Antibody Fv variants against a bacterial protein-serine/threonine phosphatase

The target was a bacterial protein-serine/threonine phosphatase: MNADTKRPKRQRRTKHNLTLQDYMTKHSPLKAGLKVTDEDENLEDVNQITRRIYLGNVQSAKSKKFFEDKKITAVLNCTKDIPNTFSKKDVEYMRIPVDDSLKERDFELMYKYMPVICEFIHKHADIQKNNILVHCAMGRERSAIAVAAYFVCKHRMTPHDACKYVMDKRPEAFWYGKSVNFDQALNRYYKDIKKRT

The starting Fv, numbered sequentially along each chain, was: VH: EVQLVQSGAEVKKPGESLKISCKGSGYNFAHGSIGWVRQMPGKGLEWMGMIFPYDSETRYSPSFQGQVTISADKSITTAYLQWSSLKASDTAMYYCARSKDVDSFDNVGPWGQGTLVTVSS VL: DIVMTQTPLSSPVTLGQPASISCRSSQSVVDDSNNIYLSWLQQRPGQPPRLLIYKVSKRASGVPDRFSGSGAGTDFTLKISRVEAEDVGVYYCMQSLEDPVTFGGGTKVEIK

In silico complex, binder last:
Amino acid sequence: MNADTKRPKRQRRTKHNLTLQDYMTKHSPLKAGLKVTDEDENLEDVNQITRRIYLGNVQSAKSKKFFEDKKITAVLNCTKDIPNTFSKKDVEYMRIPVDDSLKERDFELMYKYMPVICEFIHKHADIQKNNILVHCAMGRERSAIAVAAYFVCKHRMTPHDACKYVMDKRPEAFWYGKSVNFDQALNRYYKDIKKRT
Amino acid sequence: EVQLVQSGAEVKKPGESLKISCKGSGYNFAHGSIGWVRQMPGKGLEWMGMIFPYDSETRYSPSFQGQVTISADKSITTAYLQWSSLKASDTAMYYCARSKDVDSFDNVGPWGQGTLVTVSS
Amino acid sequence: DIVMTQTPLSSPVTLGQPASISCRSSQSVVDDSNNIYLSWLQQRPGQPPRLLIYKVSKRASGVPDRFSGSGAGTDFTLKISRVEAEDVGVYYCMQSLEDPVTFGGGTKVEIK
Repeated sequence: MNADTKRPKRQRRTKHNLTLQDYMTKHSPLKAGLKVTDEDENLEDVNQITRRIYLGNVQSAKSKKFFEDKKITAVLNCTKDIPNTFSKKDVEYMRIPVDDSLKERDFELMYKYMPVICEFIHKHADIQKNNILVHCAMGRERSAIAVAAYFVCKHRMTPHDACKYVMDKRPEAFWYGKSVNFDQALNRYYKDIKKRT
Repeated sequence: EVQLVQSGAEVKKPGESLKISCKGSGYNFAHGSIGWVRQMPGKGLEWMGMIFPYDSETRYSPSFQGQVTISADKSITTAYLQWSSLKASDTAMYYCARSKDVDSFDNVGPWGQGTLVTVSS
Repeated sequence: DIVMTQTPLSSPVTLGQPASISCRSSQSVVDDSNNIYLSWLQQRPGQPPRLLIYKVSKRASGVPDRFSGSGAGTDFTLKISRVEAEDVGVYYCMQSLEDPVTFGGGTKVEIK
């Protein structure tokens, strides 16, 4: 089809040509020297990503005070095993049942869910103007990539820019860099989004 | 390094049109937003409005709605502030500022160096 | 529009001494999720504004820890624990809860 599909898009010889995996490895919080003693103020159970989208760990997902204070009415639970804590009368839940395994099945499952993830976040945050929590166990990998998928879909960000935006708001997002292979799912989703235009 | 570079100073007469620019570099221009702030000589700051380059959504302060046009060109990573007919009261310093947030004018920075617009007969 | 009122208008301070700037909003700058949208900007002579503090008390990158912010509801304070020569300039509070974004009238900090 297009000869340019053999190479990354324009600016191929700059940082914009680095793979998402290389970028996440280079800028991982672990490599940046993020430490518990200096980072108590930066390592919160939950961070605000936009005015209505929150990204957090299991403690935030169980916190009645957090839900009341931030008026959380929707939750995207990016785990197989963590319970949905509050009444479904008060909170609309969606579960994305993936593990942080390095197995192909979890990568494929995450990719398969990305359109649904984007739709769920968009419905609650953008259309209904409600507050949504996106979480996994640690709020570092599965839930972080789910929020990045929303930015790829809704804001037309590249995977690099989407992940950078999430990392800027939640310092511990993508903690290990390349140790979790959901970046390939995000790259593939981005290609799907570009094809629609 | 993220930078905003504004067009140079302008000296104009009342009734003339003007378009000043704010060029962003060191980040993806579609990421975040650009706001415009006026500072009249010896006075404080006034928010004029902002643009979200990813979908060209604009928001205006009521004081500036219909008085100016805010626009952007993603292909050259540039935001614009434009008047169709300048008034002497438009004499001011104009700053652009980047908001890191996709949905608000929060956590702002960097700011452009400013563009002085002088409008006199 | 949310009106932001700063006091004092001018704050001459002896080098190495503290400075305190107050900002009052005409209505709450807290959203219905208890997030507070109050920032402080510094404008040194002849320079563009620079973000110091956002969300009441969070220092922006590169801002020294002698700058601190506090407050709740409609009353907010910026403190400079030990004023240095480079702190000369005008300080503005800013609310970004709702459009239009509004600023206080500014407080000039100068060395006496």

All structures and binding outcomes described here were computed, and none was measured.

1. The first variant carried heavy V102L in CDR-H3, where the valine lay against target His155 and Tyr165 and made a backbone hydrogen bond to that tyrosine. Predicted affinity worsened sharply, and the starting design remained the current lead. Leu102 could not be placed reliably, but the result suggested that this spot suited a compact, beta-branched side chain better than a longer one.

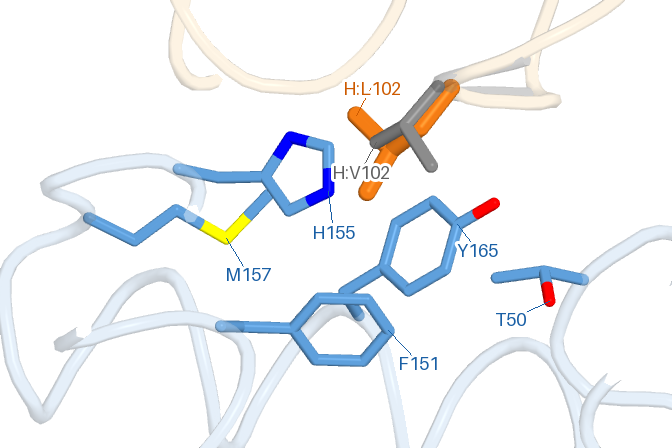
Heavy V102L is shown with the old side chain in gray, the new one in orange, and target residues, including His155 and Tyr165, in blue. Each close-up shows one of several predicted models, with close polar atoms joined by dashes; the description keeps to bonds found in a majority of the models.

2. Heavy N28L was combined with heavy V102N. Asn28 in CDR-H1 touched and hydrogen-bonded to target Asp161, while Val102 met target His155 and Tyr165. Under these substitutions, modelled binding was far worse, and neither was kept. No dependable pose emerged. Removing a hydrogen-bonding amide or putting a polar group against aromatic rings could each have been costly.

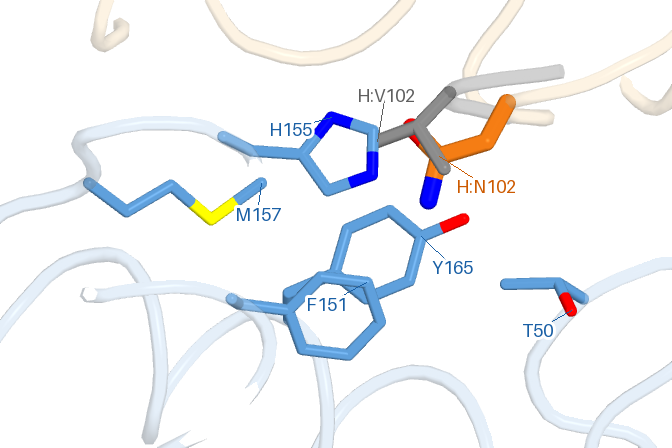
Heavy V102N is overlaid on the earlier design's pose, near target Phe151, His155 and Tyr165.

3. This variant paired heavy Y54S with heavy K100M. Tyr54 in CDR-H2 rested on target His155, and Lys100 in CDR-H3 only grazed target Tyr165. The pair was predicted to lower affinity and was dropped. The new contacts were uncertain. Loss of the aromatic ring was a plausible cause, although its effect could not be separated from that of the methionine.

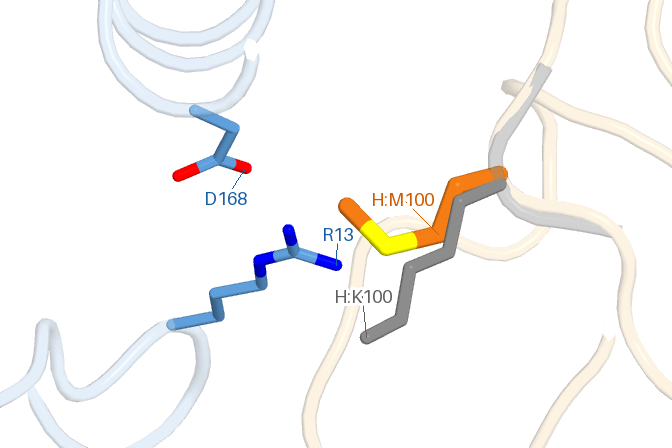
Heavy K100M is shown with target Arg13 and Asp168.

4. Light S33G removed a CDR-L1 side chain that lay against target Lys70 and hydrogen-bonded to its backbone and to target Asn131. For predicted binding, the substitution was beneficial, and this variant became the current lead. Gly33 bonded to target Lys70 through its own backbone. Light Asp32 lost a backbone hydrogen bond to target Lys71, and light Asn35 lost its packing against target Lys70. These losses did not explain the gain; perhaps glycine let the loop adopt a less strained conformation.

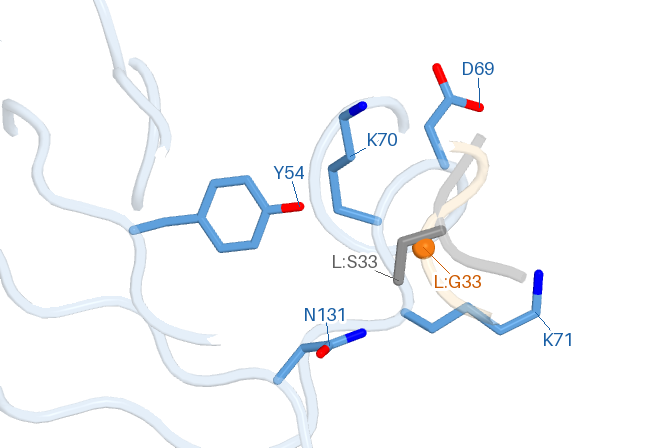
Light S33G is shown with target Lys70, Lys71 and Asn131.

5. Light G33R put a long, cationic side chain on the residue whose backbone bonded to target Lys70. The variant was predicted to underperform the current lead by a wide margin, so glycine stayed. Its bound arrangement was unclear, but arginine may have crowded the loop and been repelled by the nearby target lysines.

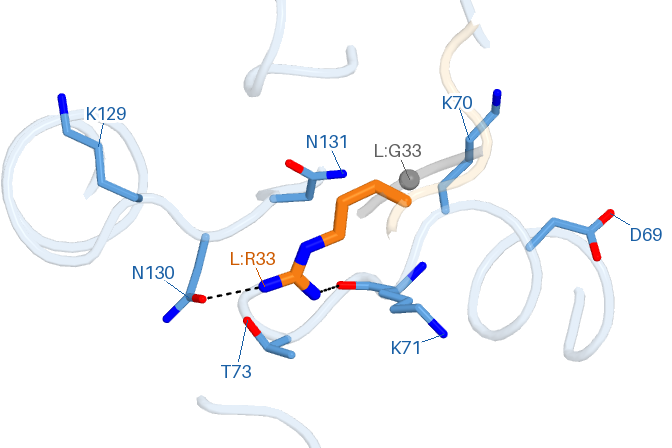
Light G33R is shown with target Lys70, Lys71, Lys129 and Asn131.

6. Light N34D changed the next CDR-L1 residue, an asparagine hydrogen-bonded to the backbone of target Asp69. The Fv ended up with much weaker computed binding, and the substitution was discarded. There was no trustworthy pose to inspect. Aspartate has nearly the same shape as asparagine, so the likely problem was replacing a hydrogen-bond donor with a negative charge near a backbone carbonyl.

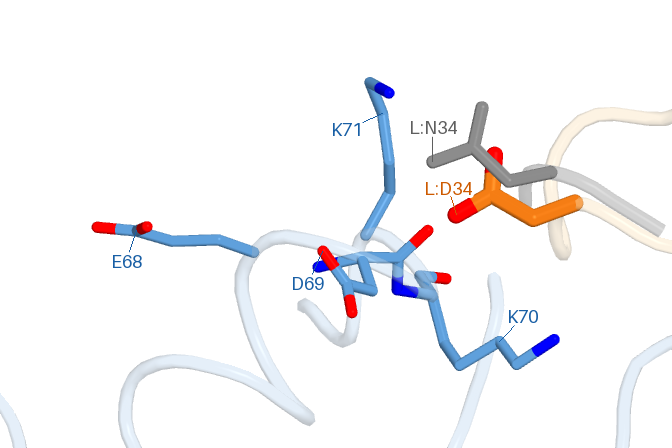
Light N34D is overlaid on the earlier design's pose, near target Glu68, Asp69 and Lys70.

7. Light G33A and light Y37F were made together in CDR-L1. Gly33 held its backbone bond to target Lys70, while Tyr37 hydrogen-bonded to target Gln48 and leaned on target Arg51. Predicted affinity fell steeply, and the current lead stood. The complex could not be modelled with confidence. The added methyl might have restricted the loop, the missing hydroxyl might have cost the bond to Gln48, or both.

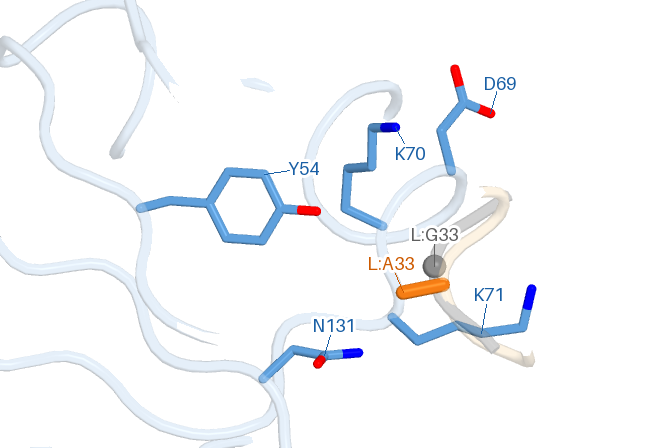
Light G33A is shown with target Tyr54, Lys70 and Asn131.

8. Heavy S104D introduced a carboxylate in CDR-H3, where the serine touched target Arg51. Under this substitution, predicted binding was essentially unaffected, and serine was retained. Asp104 kept the packing and added a salt bridge to Arg51, and heavy Asp103 gained contact with target Thr50. However, light Tyr37 and light Lys55 both lost their hydrogen bonds to target Gln48, which may have cancelled the benefit.

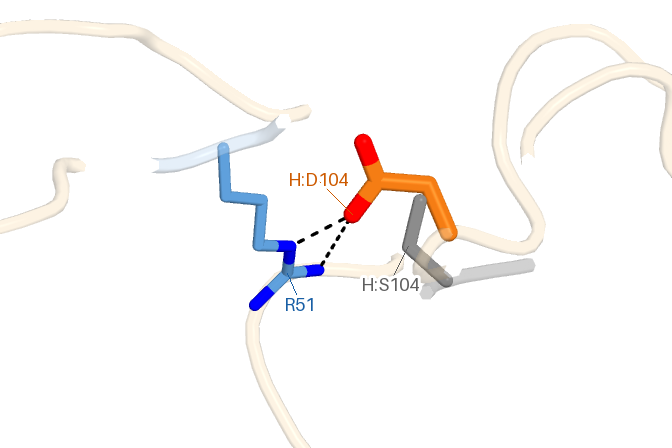
Heavy S104D is shown with target Arg51.

9. Heavy D103R reversed the charge of a CDR-H3 residue that lay along target Arg51 and hydrogen-bonded to its backbone. The variant was computed to be strongly affinity-lowering and was set aside. Its contacts could not be assigned reliably. An arginine side chain cannot accept hydrogen bonds as a carboxylate does, and it probably brought both bulk and like charge up against Arg51.

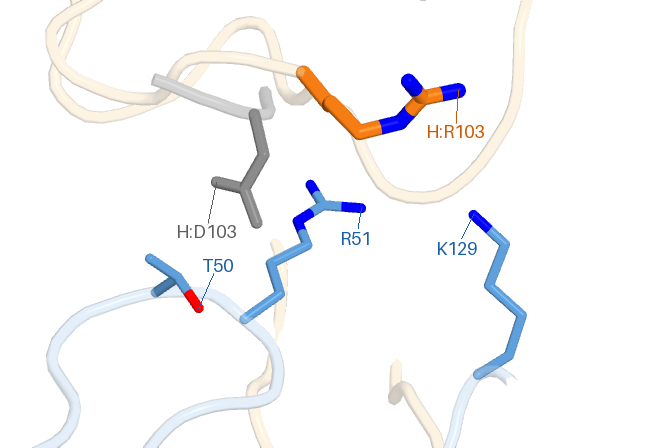
Heavy D103R is overlaid on the earlier design's pose, near target Thr50, Arg51 and Lys129.

10. Heavy D101N neutralized the CDR-H3 aspartate that formed a salt bridge with target Lys169. For modelled binding this was beneficial, and it joined light S33G in the current lead. Asn101 still reached Lys169, now through a hydrogen bond. The amide may have been cheaper to desolvate, or it may have eased repulsion within an acidic loop that also held heavy Asp103 and Asp106.

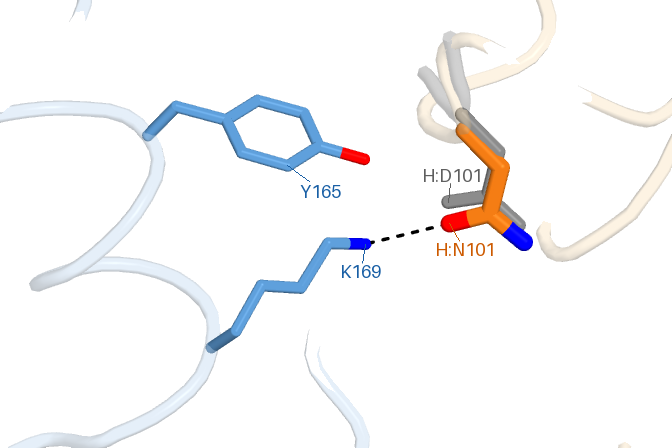
Heavy D101N is shown with target Tyr165 and Lys169.

11. Heavy S104Y replaced the small serine beside target Arg51 with an aromatic residue. In the prediction, the variant fell far short of the current lead and went no further. No convincing pose was obtained. Since aspartate had been tolerated here, the size of the ring seemed the likeliest difficulty.

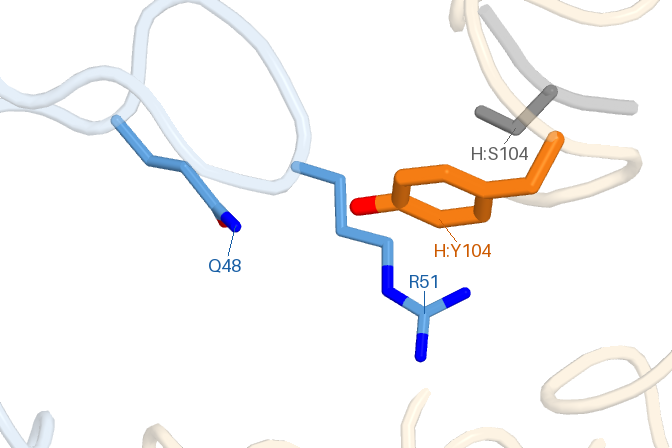
Heavy S104Y is shown with target Gln48 and Arg51.

12. Heavy D55N removed a charge from CDR-H2 at a residue with no persistent target contact. The Fv ended up with about the same predicted binding as before, leaving the current lead unchanged. Asn55 did not engage the target either. The contrast with heavy D101N suggested that the value of neutralizing an aspartate depended on its surroundings.

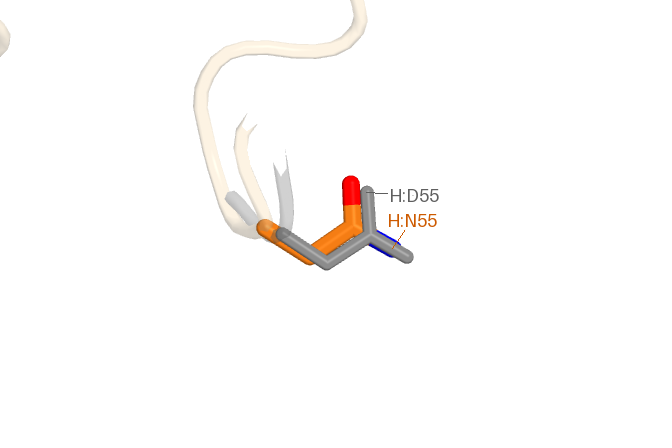
Heavy D55N is shown with no target residue close enough to be drawn.

13. Light N35E altered a CDR-L1 asparagine that hydrogen-bonded to target Tyr54 and Lys70. Computed affinity worsened, so the asparagine was kept. Glu35 formed a salt bridge with target Lys70 and touched target Gln48, and light Asp32 regained its backbone bond to target Lys71. The bond to target Tyr54 was gone, however, and the new contacts apparently did not repay that loss and the cost of desolvating a charge.

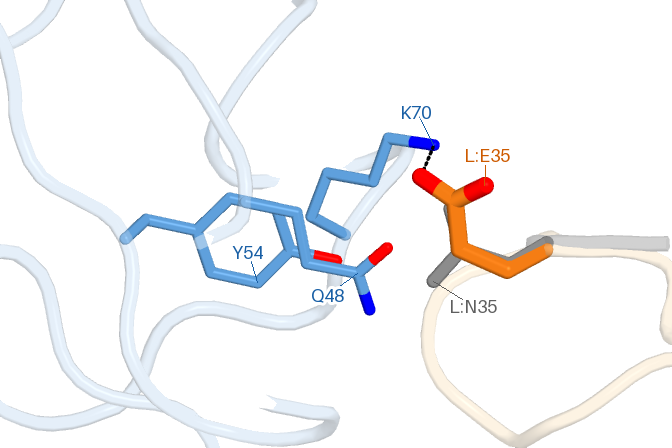
Light N35E is shown with target Gln48, Tyr54 and Lys70.

14. Heavy Y54W enlarged the CDR-H2 ring that rested on target His155. With tryptophan, expected binding was about the same, and the current lead kept its tyrosine. Trp54 covered target Lys154 as well as His155. Either ring seemed adequate for the histidine, with the extra surface adding little.

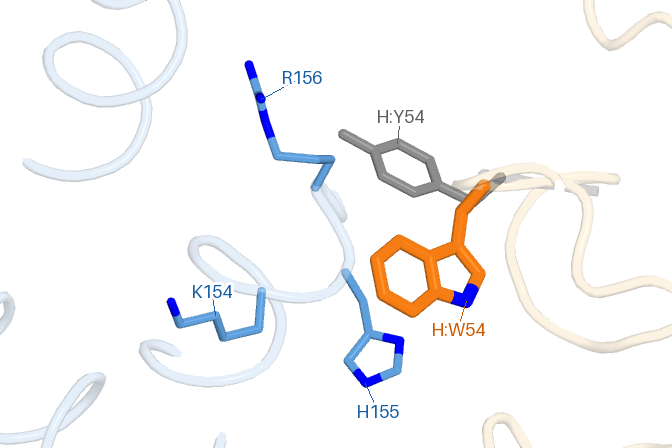
Heavy Y54W is shown with target Lys154, His155 and Arg156.

15. Heavy F29I and heavy S33P changed two CDR-H1 residues, neither of which had a stable contact with the target. The variant was predicted to enhance affinity and became the current lead. Ile29 just brushed target His16, and Pro33 made no lasting contact. Elsewhere, heavy Ser104 gained a hydrogen bond to target Arg51, while light Asn34 lost packing against target Asp69. The direct contacts explained little. An effect on loop shape or rigidity was possible, but neither substitution could be credited alone.

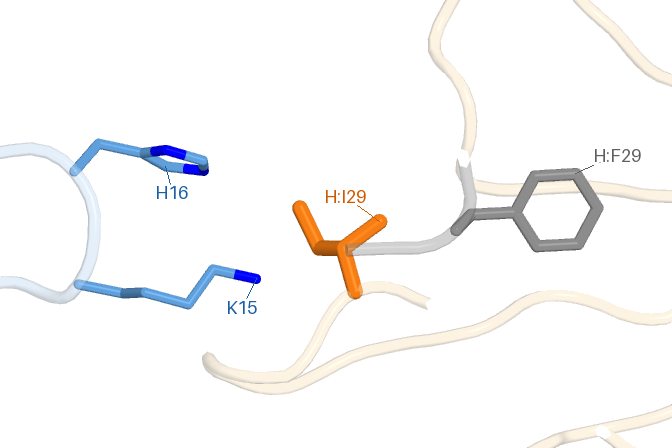
Heavy F29I is shown with target Lys15 and His16.

The best design overall carried heavy F29I, S33P and D101N together with light S33G. Its predicted binding was far better than that of the starting Fv, and its interface was modelled with confidence.

Its sequence was: VH: EVQLVQSGAEVKKPGESLKISCKGSGYNIAHGPIGWVRQMPGKGLEWMGMIFPYDSETRYSPSFQGQVTISADKSITTAYLQWSSLKASDTAMYYCARSKNVDSFDNVGPWGQGTLVTVSS VL: DIVMTQTPLSSPVTLGQPASISCRSSQSVVDDGNNIYLSWLQQRPGQPPRLLIYKVSKRASGVPDRFSGSGAGTDFTLKISRVEAEDVGVYYCMQSLEDPVTFGGGTKVEIK

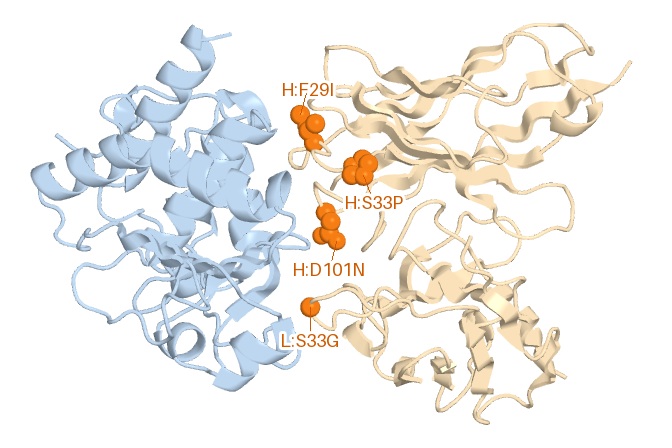
The whole final complex is shown with the target in pale blue, the Fv in pale orange, and the side chains that differ from the start as orange spheres.

The predictions favored a binder that surrounded target Arg51 with both chains. In the final model, heavy Asp103 bonded to its backbone, heavy Ser104 hydrogen-bonded to it, and heavy Asp106 supplied a salt bridge. Light Tyr37 lay against it, and the backbones of light Ser96 and Leu97 added hydrogen bonds. Heavy 103 was best left acidic and heavy 104 small.

Along the target's helices, the preference was for a compact valine at heavy 102 against His155 and Tyr165, an aromatic ring at heavy 54 on His155, and a neutral amide at heavy 101 facing Lys169. In CDR-H1, heavy Ile29 and Pro33 were favored as a pair, while heavy Tyr27, Asn28 and His31 made the main contacts, including those to target Lys15, Lys164 and Asp161, respectively. Around target Asp69 and Lys70, the predictions favored glycine at light 33 and asparagines at light 34 and 35, with light Tyr37 and Lys55 holding target Gln48.

The changes to avoid, on these predictions, were extra bulk at heavy 102, a large ring at heavy 104, arginine at heavy 103 or light 33, and carboxylates at light 34 or 35. Although the site was rich in lysine and arginine, added salt bridges did not improve computed binding in variants that also gave up existing hydrogen bonds.